An isoleucine sits among charged side chains on one helix of the target, a bacterial two-component response regulator, and gives a binder a greasy spot in otherwise polar surroundings.

Target sequence: MLARILIVEDHPDSREILRIQIERLGYGVIEARSGEEAIEKALAQNPDLIIMDLRLPGINGIEATVVLKQSSNTSHIPVIAHSASREENCKAEALKAGMVEFLPKPTPPKVFAEVLQRHLGMSTEGQYRRAGGN

Starting binder, a 68-residue minibinder: DRERLVRLLERLIKIFARVKKSGRMTRRDYENIIQILDLIAPFNERRNGHPNEALIEQFKRALEGVVQ

Computed backbone of the complex, before any changes:
Amino acid sequence: MLARILIVEDHPDSREILRIQIERLGYGVIEARSGEEAIEKALAQNPDLIIMDLRLPGINGIEATVVLKQSSNTSHIPVIAHSASREENCKAEALKAGMVEFLPKPTPPKVFAEVLQRHLGMSTEGQYRRAGGN
Amino acid sequence: DRERLVRLLERLIKIFARVKKSGRMTRRDYENIIQILDLIAPFNERRNGHPNEALIEQFKRALEGVVQ
């Protein structure tokens, strides 16, 4: 099973690095360069998870997340905030908007992988650890 | 794998070429370089106290000193 991650990042260097990081973890990548494009692609392609830069041209990442969480078609998709380290104090605002996690730039690759796996769905064969006890 | 390592190295070269041409390293450039270095480190890693990690950290500190 191949999860597909929508990465939302307007800077070409940052976007390529993020794509490589996601591909290395075995996930598919959908790219967006703005909050508006993120909403469009979330609706059209139904990603399993969104990594959302908080600073974007047009509407910002928090505003885009509010829109995503208001639509029944996209409200189920977990959104992870991705932010420069000096914007760390925006964490509470991101969580209030409905984001499930906050990742600073840069994030250690092991932490990055663990956060993604925590918020993606279960594997069909028990490959992934399930959140919560049953 | 090796293809992803080459892509990371190519991106790193492009960032440094831009910094050289512009004469400045932005905070975003620094963050991207750090991320690349962290992604590259496992390709050279052996579990035995590898000195490459120390050199990488020294390089990161030098880069921070030139960030604008």

Every structure and binding effect here is a computational prediction, with no experimental measurement behind it.

That isoleucine is Ile20. It shares its helix with Asp13, Glu16, Ile17, Glu23 and Arg24, and the target's stretch from Lys105 to Lys110 forms the other side of the site. The binder's first helix lies along the Ile20 face, while its second spans Ile17, Pro106 and Pro109. Swaps always refer to the binder, and each trial builds on the running best, initially the starting design.

## Trial 1: R4F and P42D

With R4F and P42D, the binder is predicted to bind more strongly than the starting design. In the first helix, Phe4 keeps the old arginine's packing against target Ile20 and Arg24 but gives up its contacts with Glu23. In the second, Pro42 only grazed target Arg24, whereas Asp42 rests on Pro109. Salt bridges also appear from binder Asp1 to target Arg24 and binder Glu45 to target Lys110.

A ring plausibly suits Ile20, and removing a proline may ease the helix, but neither swap can take the credit alone. Both are carried forward.

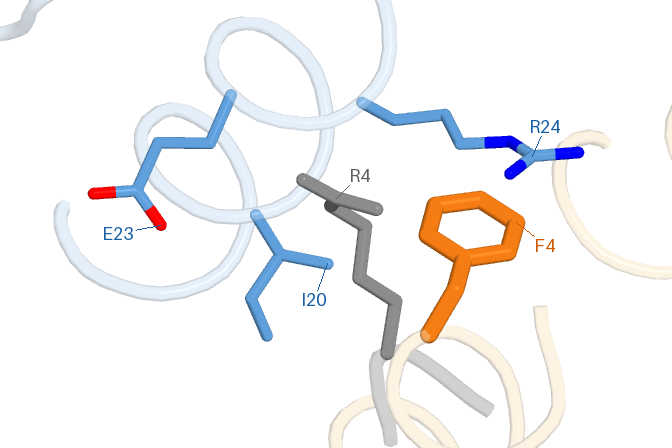
R4F beside target Ile20, Glu23 and Arg24, with the old side chain gray, the new one orange and target residues blue. In every panel, a dashed line is a polar contact in that particular model; a bond that most other predictions lack is treated as absent in the text.

## Trial 2: R28Y

The computed effect of R28Y on binding is about neutral. Arg28, in the binder's second helix, makes a salt bridge with target Glu9 and leans on His11. Tyrosine keeps His11 and trades the bridge for packing and a hydrogen bond with target Arg55. The exchange seems even, and Arg28 stays.

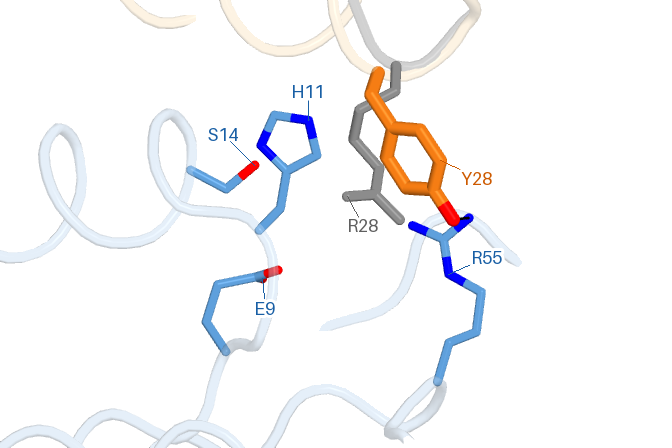
R28Y with target Glu9, His11, Ser14 and Arg55.

## Trial 3: R7I and D38E

The R7I and D38E variant is a worse predicted binder than the running best. Binder Arg7 lies across target Ile20 and pairs with Glu16 and Glu23; isoleucine keeps only the packing. Glu38 touches target Pro109 just as the aspartate did. Nearby, binder Leu8 loses Ile20, and binder Arg11 shifts its packing from Asp13 and Ile17 to Ile20. The missing salt bridges are the likelier cause, though the swaps are not separated.

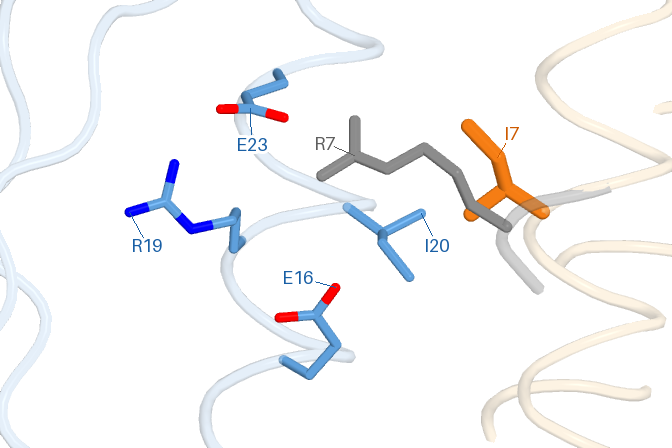
R7I with target Glu16, Arg19, Ile20 and Glu23.

## Trial 4: R18N and D42R

With R18N and D42R introduced, predicted affinity holds roughly steady. Asn18, in the binder's first helix, cannot keep the arginine's salt bridge to target Asp13 and scarcely reaches it. Arg42 packs against target Pro109 and Lys110, while binder Glu45 loses its bridge to that lysine. Unless the effects cancel, neither original charge matters much. The running best is unchanged.

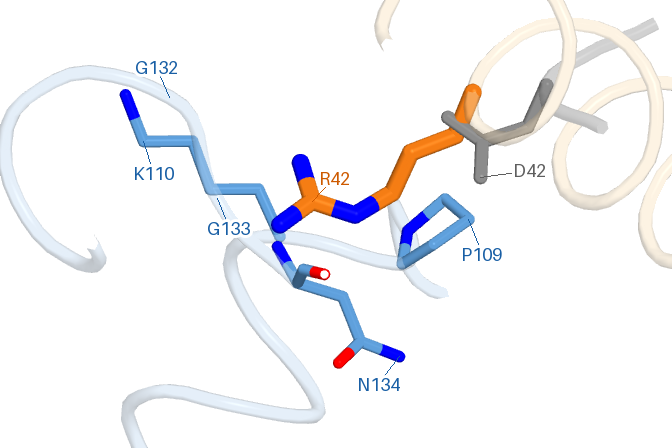
D42R with target Pro109, Lys110 and residues Gly132 to Asn134.

## Trial 5: R11Y

The modelled interaction of the R11Y variant loses strength against the running best. Arg11, in the binder's first helix, packs along target Asp13, Glu16 and Ile17 and forms a salt bridge with Asp13. Tyrosine loses the bridge and the Ile17 contact. Binder Ile15 also leaves Asp13, and binder Gln35 moves its hydrogen bond from the target's Thr107 backbone to Gln21. This acidic patch appears to prefer a flexible cation to a ring.

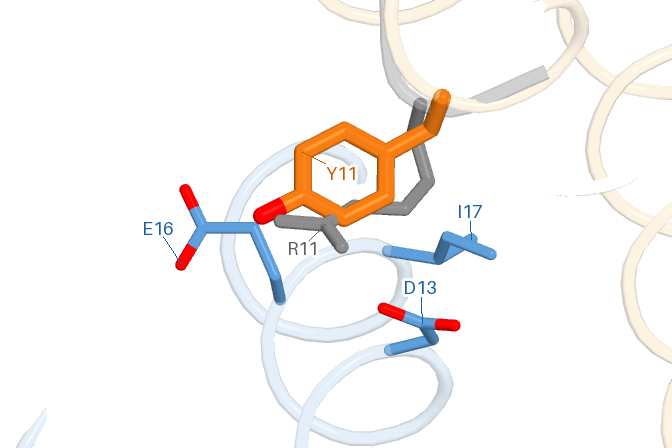
R11Y with target Asp13, Glu16 and Ile17.

## Trial 6: N32D

With N32D, the binder is expected to bind about as strongly as the running best. Asp32, in the second helix, preserves the asparagine's hydrogen bond to target Ser14 and its packing on Ser14 and Ile17. The matching shape seems enough, even with a negative charge now close to target Asp13. Asn32 is retained.

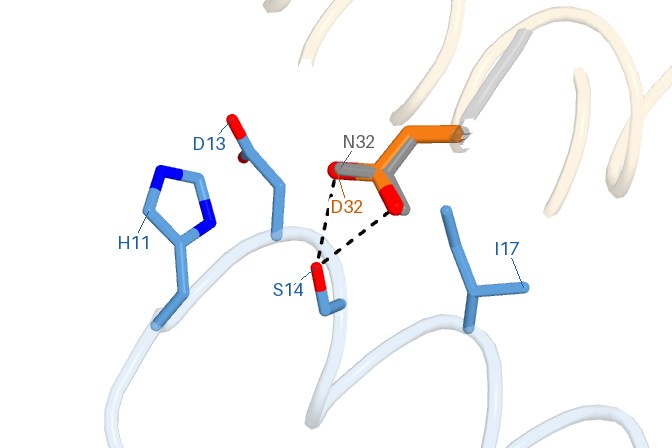
N32D with target His11, Asp13, Ser14 and Ile17.

## Trial 7: R7M and N32Q

Together, R7M and N32Q are computed to be strongly unfavorable for binding. Met7 covers target Ile20 but cannot pair with Glu16 or Glu23. The longer Gln32 still hydrogen-bonds to target Ser14 and touches Ile17, yet no longer packs on Asp13 or Ser14. Binder Arg11 and Ile15 lose packing around Asp13 too. Removing Arg7 again accompanies a loss, and the extra length at 32 may compound it.

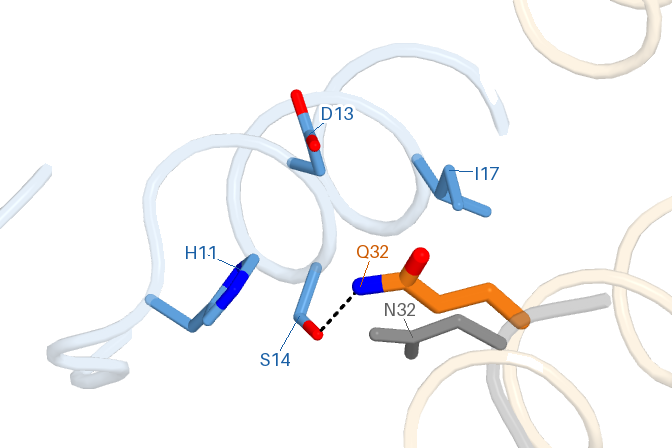
N32Q with target His11, Asp13, Ser14 and Ile17.

## Trial 8: E45N

The E45N variant is predicted to be about as good a binder as the running best. Glu45, far along the binder's second helix, forms a salt bridge with target Lys110, whereas asparagine finds no lasting partner. An ion pair at the rim, probably well solvated, seems to add little. Glu45 stays.

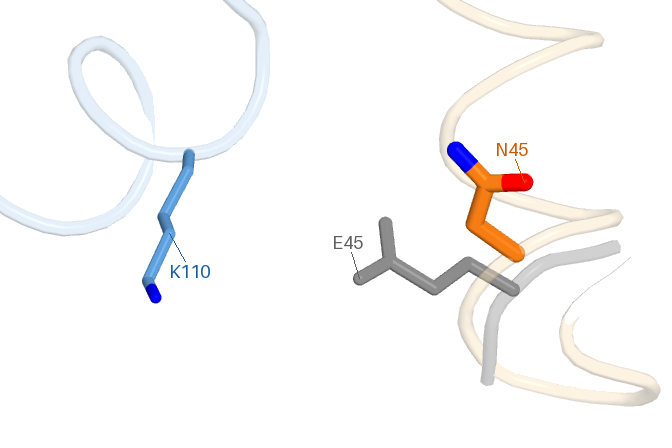
E45N with target Lys110.

## Trial 9: L8K and L39R

With L8K and L39R introduced, predicted affinity falls sharply. Binder Leu8 normally rests on target Ile20, and binder Leu39 on Gln21 and Pro109. The variant cannot be placed reliably on the target, so there are no new contacts to read. Putting charges into these nonpolar contacts is presumably costly, though either swap could be responsible.

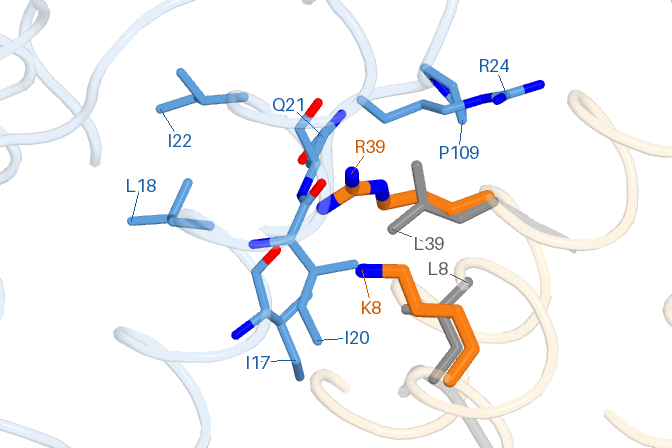
L39R and L8K laid onto the earlier design's pose, with target Ile17, Leu18, Ile20, Gln21, Ile22, Arg24 and Pro109.

## Trial 10: L8E

The modelled interaction of the L8E variant is far weaker than that of the running best, and again no dependable binding arrangement emerges. This time, replacing the leucine that meets target Ile20 is sufficient by itself. Together with the lysine variant, this suggests that binder position 8 needs a hydrophobic side chain, whether for the interface, the binder's own fold or both.

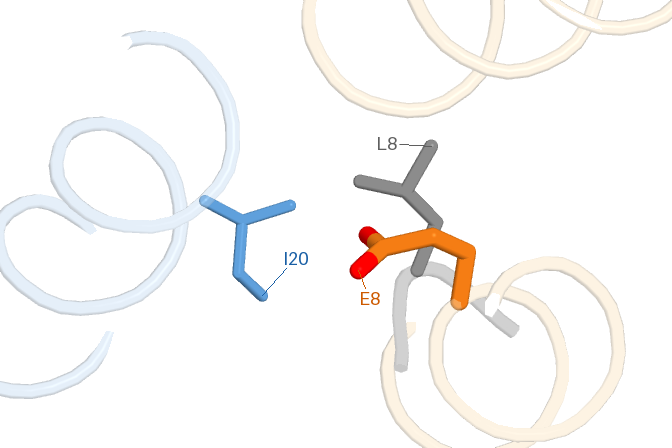
L8E with target Ile20.

## Trial 11: I34M

With I34M, the binder is predicted to bind about as well as the running best. Ile34, in the second helix, sits against target Pro106, while methionine makes no persistent contact. Binder Gln35 also loses its hydrogen bond to the target's Thr107 backbone. The contacts do not explain why this costs so little. Ile34 is kept.

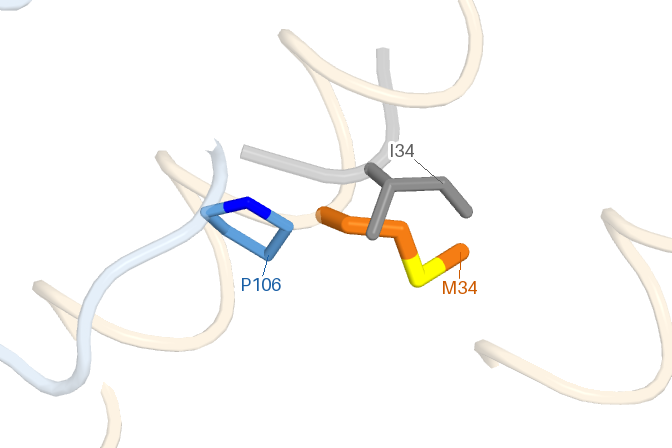
I34M with target Pro106.

## Trial 12: E31K and Q35F

The computed effect of E31K with Q35F is unfavorable for binding. Both lie in the binder's second helix. Glu31 only brushes target Ala84, Lys105 and Pro106, and lysine has no stable contact there. Phe35 packs on target Ile17 and Gln21 but cannot make the glutamine's hydrogen bond to the Thr107 backbone, and binder Ile34 leaves Pro106. Similar losses were tolerated with I34M, so the ring's bulk or a positive charge near target Lys105 may matter more.

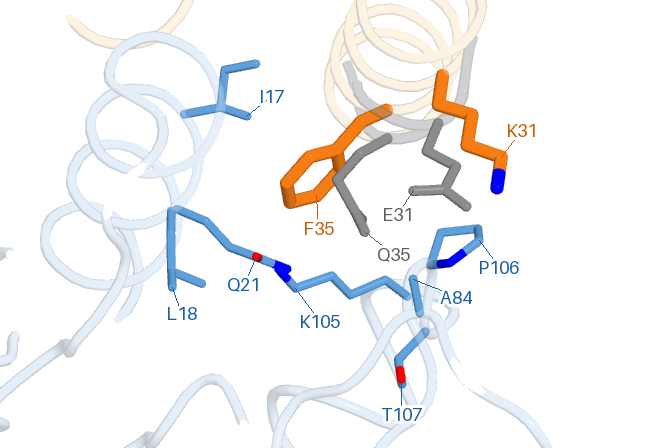
Q35F and E31K with target Ile17, Leu18, Gln21, Ala84, Lys105, Pro106 and Thr107.

## Trial 13: R18N

On its own, R18N gives about as good a predicted binder as the running best. The salt bridge to target Asp13 again shrinks to a glancing touch. It appears dispensable, perhaps because binder Arg11 still pairs with that aspartate. The running best keeps Arg18.

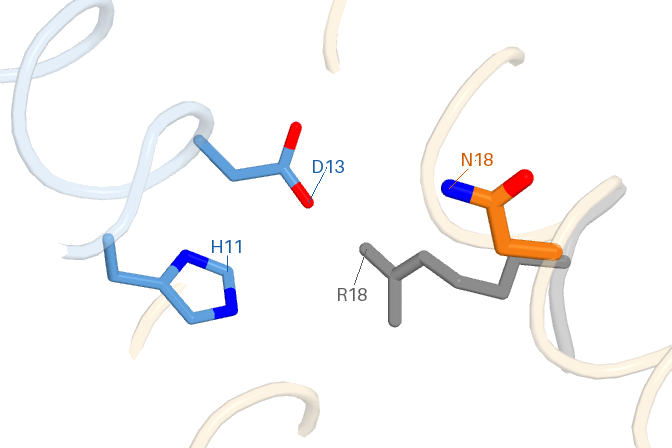
R18N with target His11 and Asp13.

## Trial 14: E31I

With E31I introduced, predicted affinity rises. Where the binder's glutamate merely skimmed target Ala84, Lys105 and Pro106, isoleucine packs against Lys105. A lysine offers a long hydrocarbon stem as well as a charge, and a compact nonpolar neighbor may use it better than either glutamate or lysine does. E31I joins R4F and P42D in the running best.

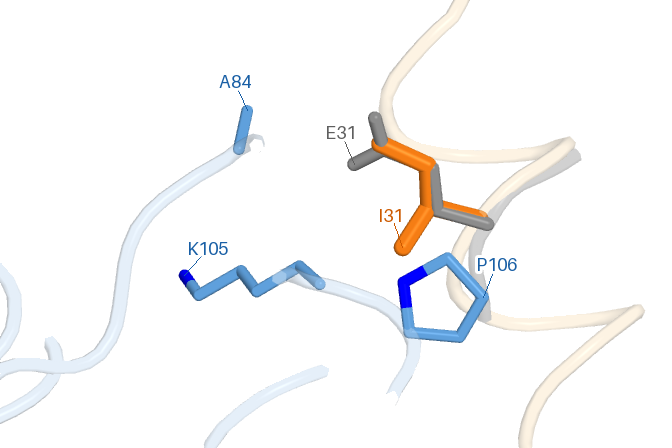
E31I with target Ala84, Lys105 and Pro106.

## Trial 15: R11F

The modelled interaction of the R11F variant loses strength against the running best. Phenylalanine keeps the arginine's packing on target Asp13, Glu16 and Ile17, but not its salt bridge. Binder Lys14 picks up Asp13, evidently without compensating. As with tyrosine, binder Ile15 leaves Asp13 and binder Gln35 releases the target's Thr107 backbone. Both rings point to a need for arginine's charge, its flexibility or both.

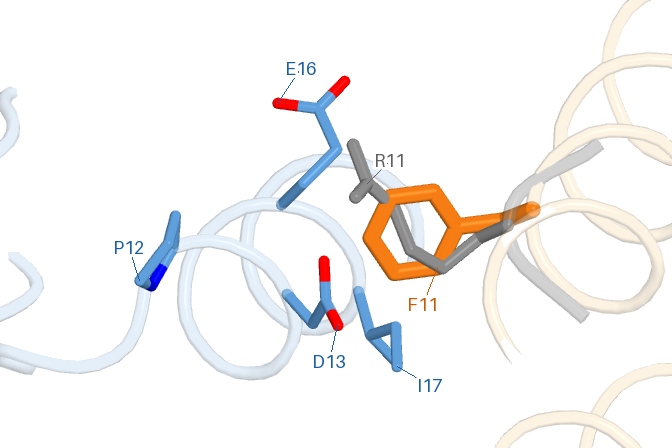
R11F with target Pro12, Asp13, Glu16 and Ile17.

## Trial 16: N32D and L39I

With N32D and L39I, the binder is expected to bind more weakly than the running best. Asp32 again holds target Ser14 and Ile17 while sitting near the like-charged Asp13. Ile39 keeps target Gln21 but loses Pro109, although binder Ile31 and Gln35 gain contact with Pro106. Since N32D alone was neutral before Ile31 arrived, suspicion falls on isoleucine's different branching at 39, though that swap is not isolated.

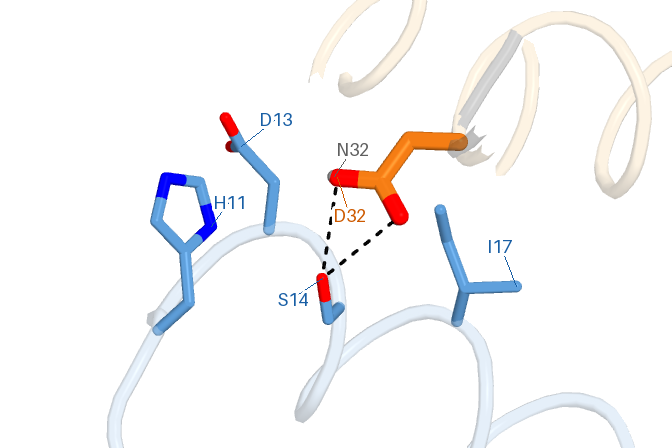
N32D with target His11, Asp13, Ser14 and Ile17.

## Trial 17: F43I and R46E

The computed effect of F43I with R46E is about neutral. Ile43 packs on target Arg24 as the phenylalanine did. Glu46 removes a positive charge near target Lys110 and forms a salt bridge with Arg24, as binder Asp42 now does too. Binder Gln35 shifts from target Ile17 to Pro106. The tidier charge pairing at this end of the second helix brings no clear gain, and neither swap is kept.

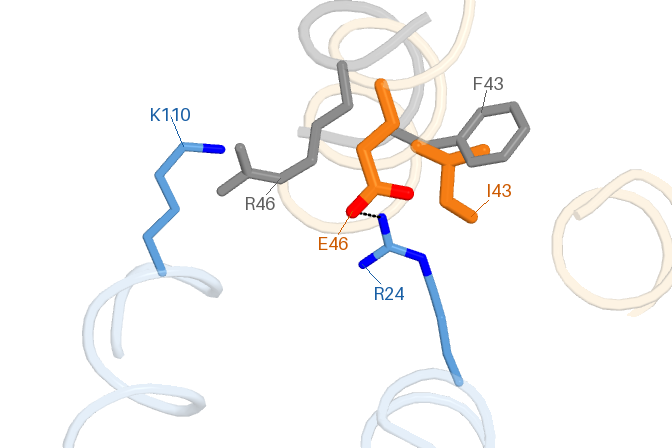
F43I and R46E with target Arg24 and Lys110.

## What this target wants

The best design overall carries R4F, P42D and E31I, and is predicted to bind more strongly than the start.

Final sequence: DREFLVRLLERLIKIFARVKKSGRMTRRDYINIIQILDLIADFNERRNGHPNEALIEQFKRALEGVVQ

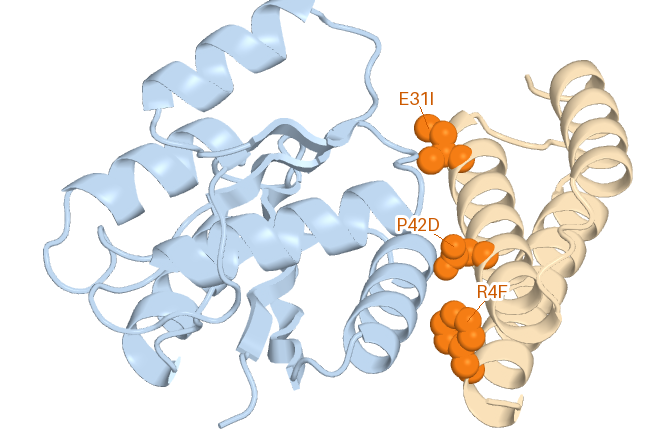
The final complex, with the target pale blue, the binder pale orange and side chains that differ from the start as orange spheres.

The predictions favor a nonpolar center bordered by well-placed arginines. Binder Leu8 covers target Ile20, joined by Phe4, whose benefit is known only alongside Asp42. Binder Arg11 suits target Asp13 and, on evidence from paired swaps, Arg7 suits Glu16 and Glu23. On the second helix, the models favor isoleucine at 31 against target Lys105 and, more tentatively, a short polar side chain at 32 for Ser14, glutamine at 35 by Ile17 and leucine at 39 between Gln21 and Pro109.

Binder positions 18, 28, 34, 42, 43, 45 and 46 tolerate the swaps tried, and salt bridges at the rim seem to count for little. The predictions argue chiefly against charging position 8, putting an aromatic ring at 11 and, less directly, giving up the arginine at 7.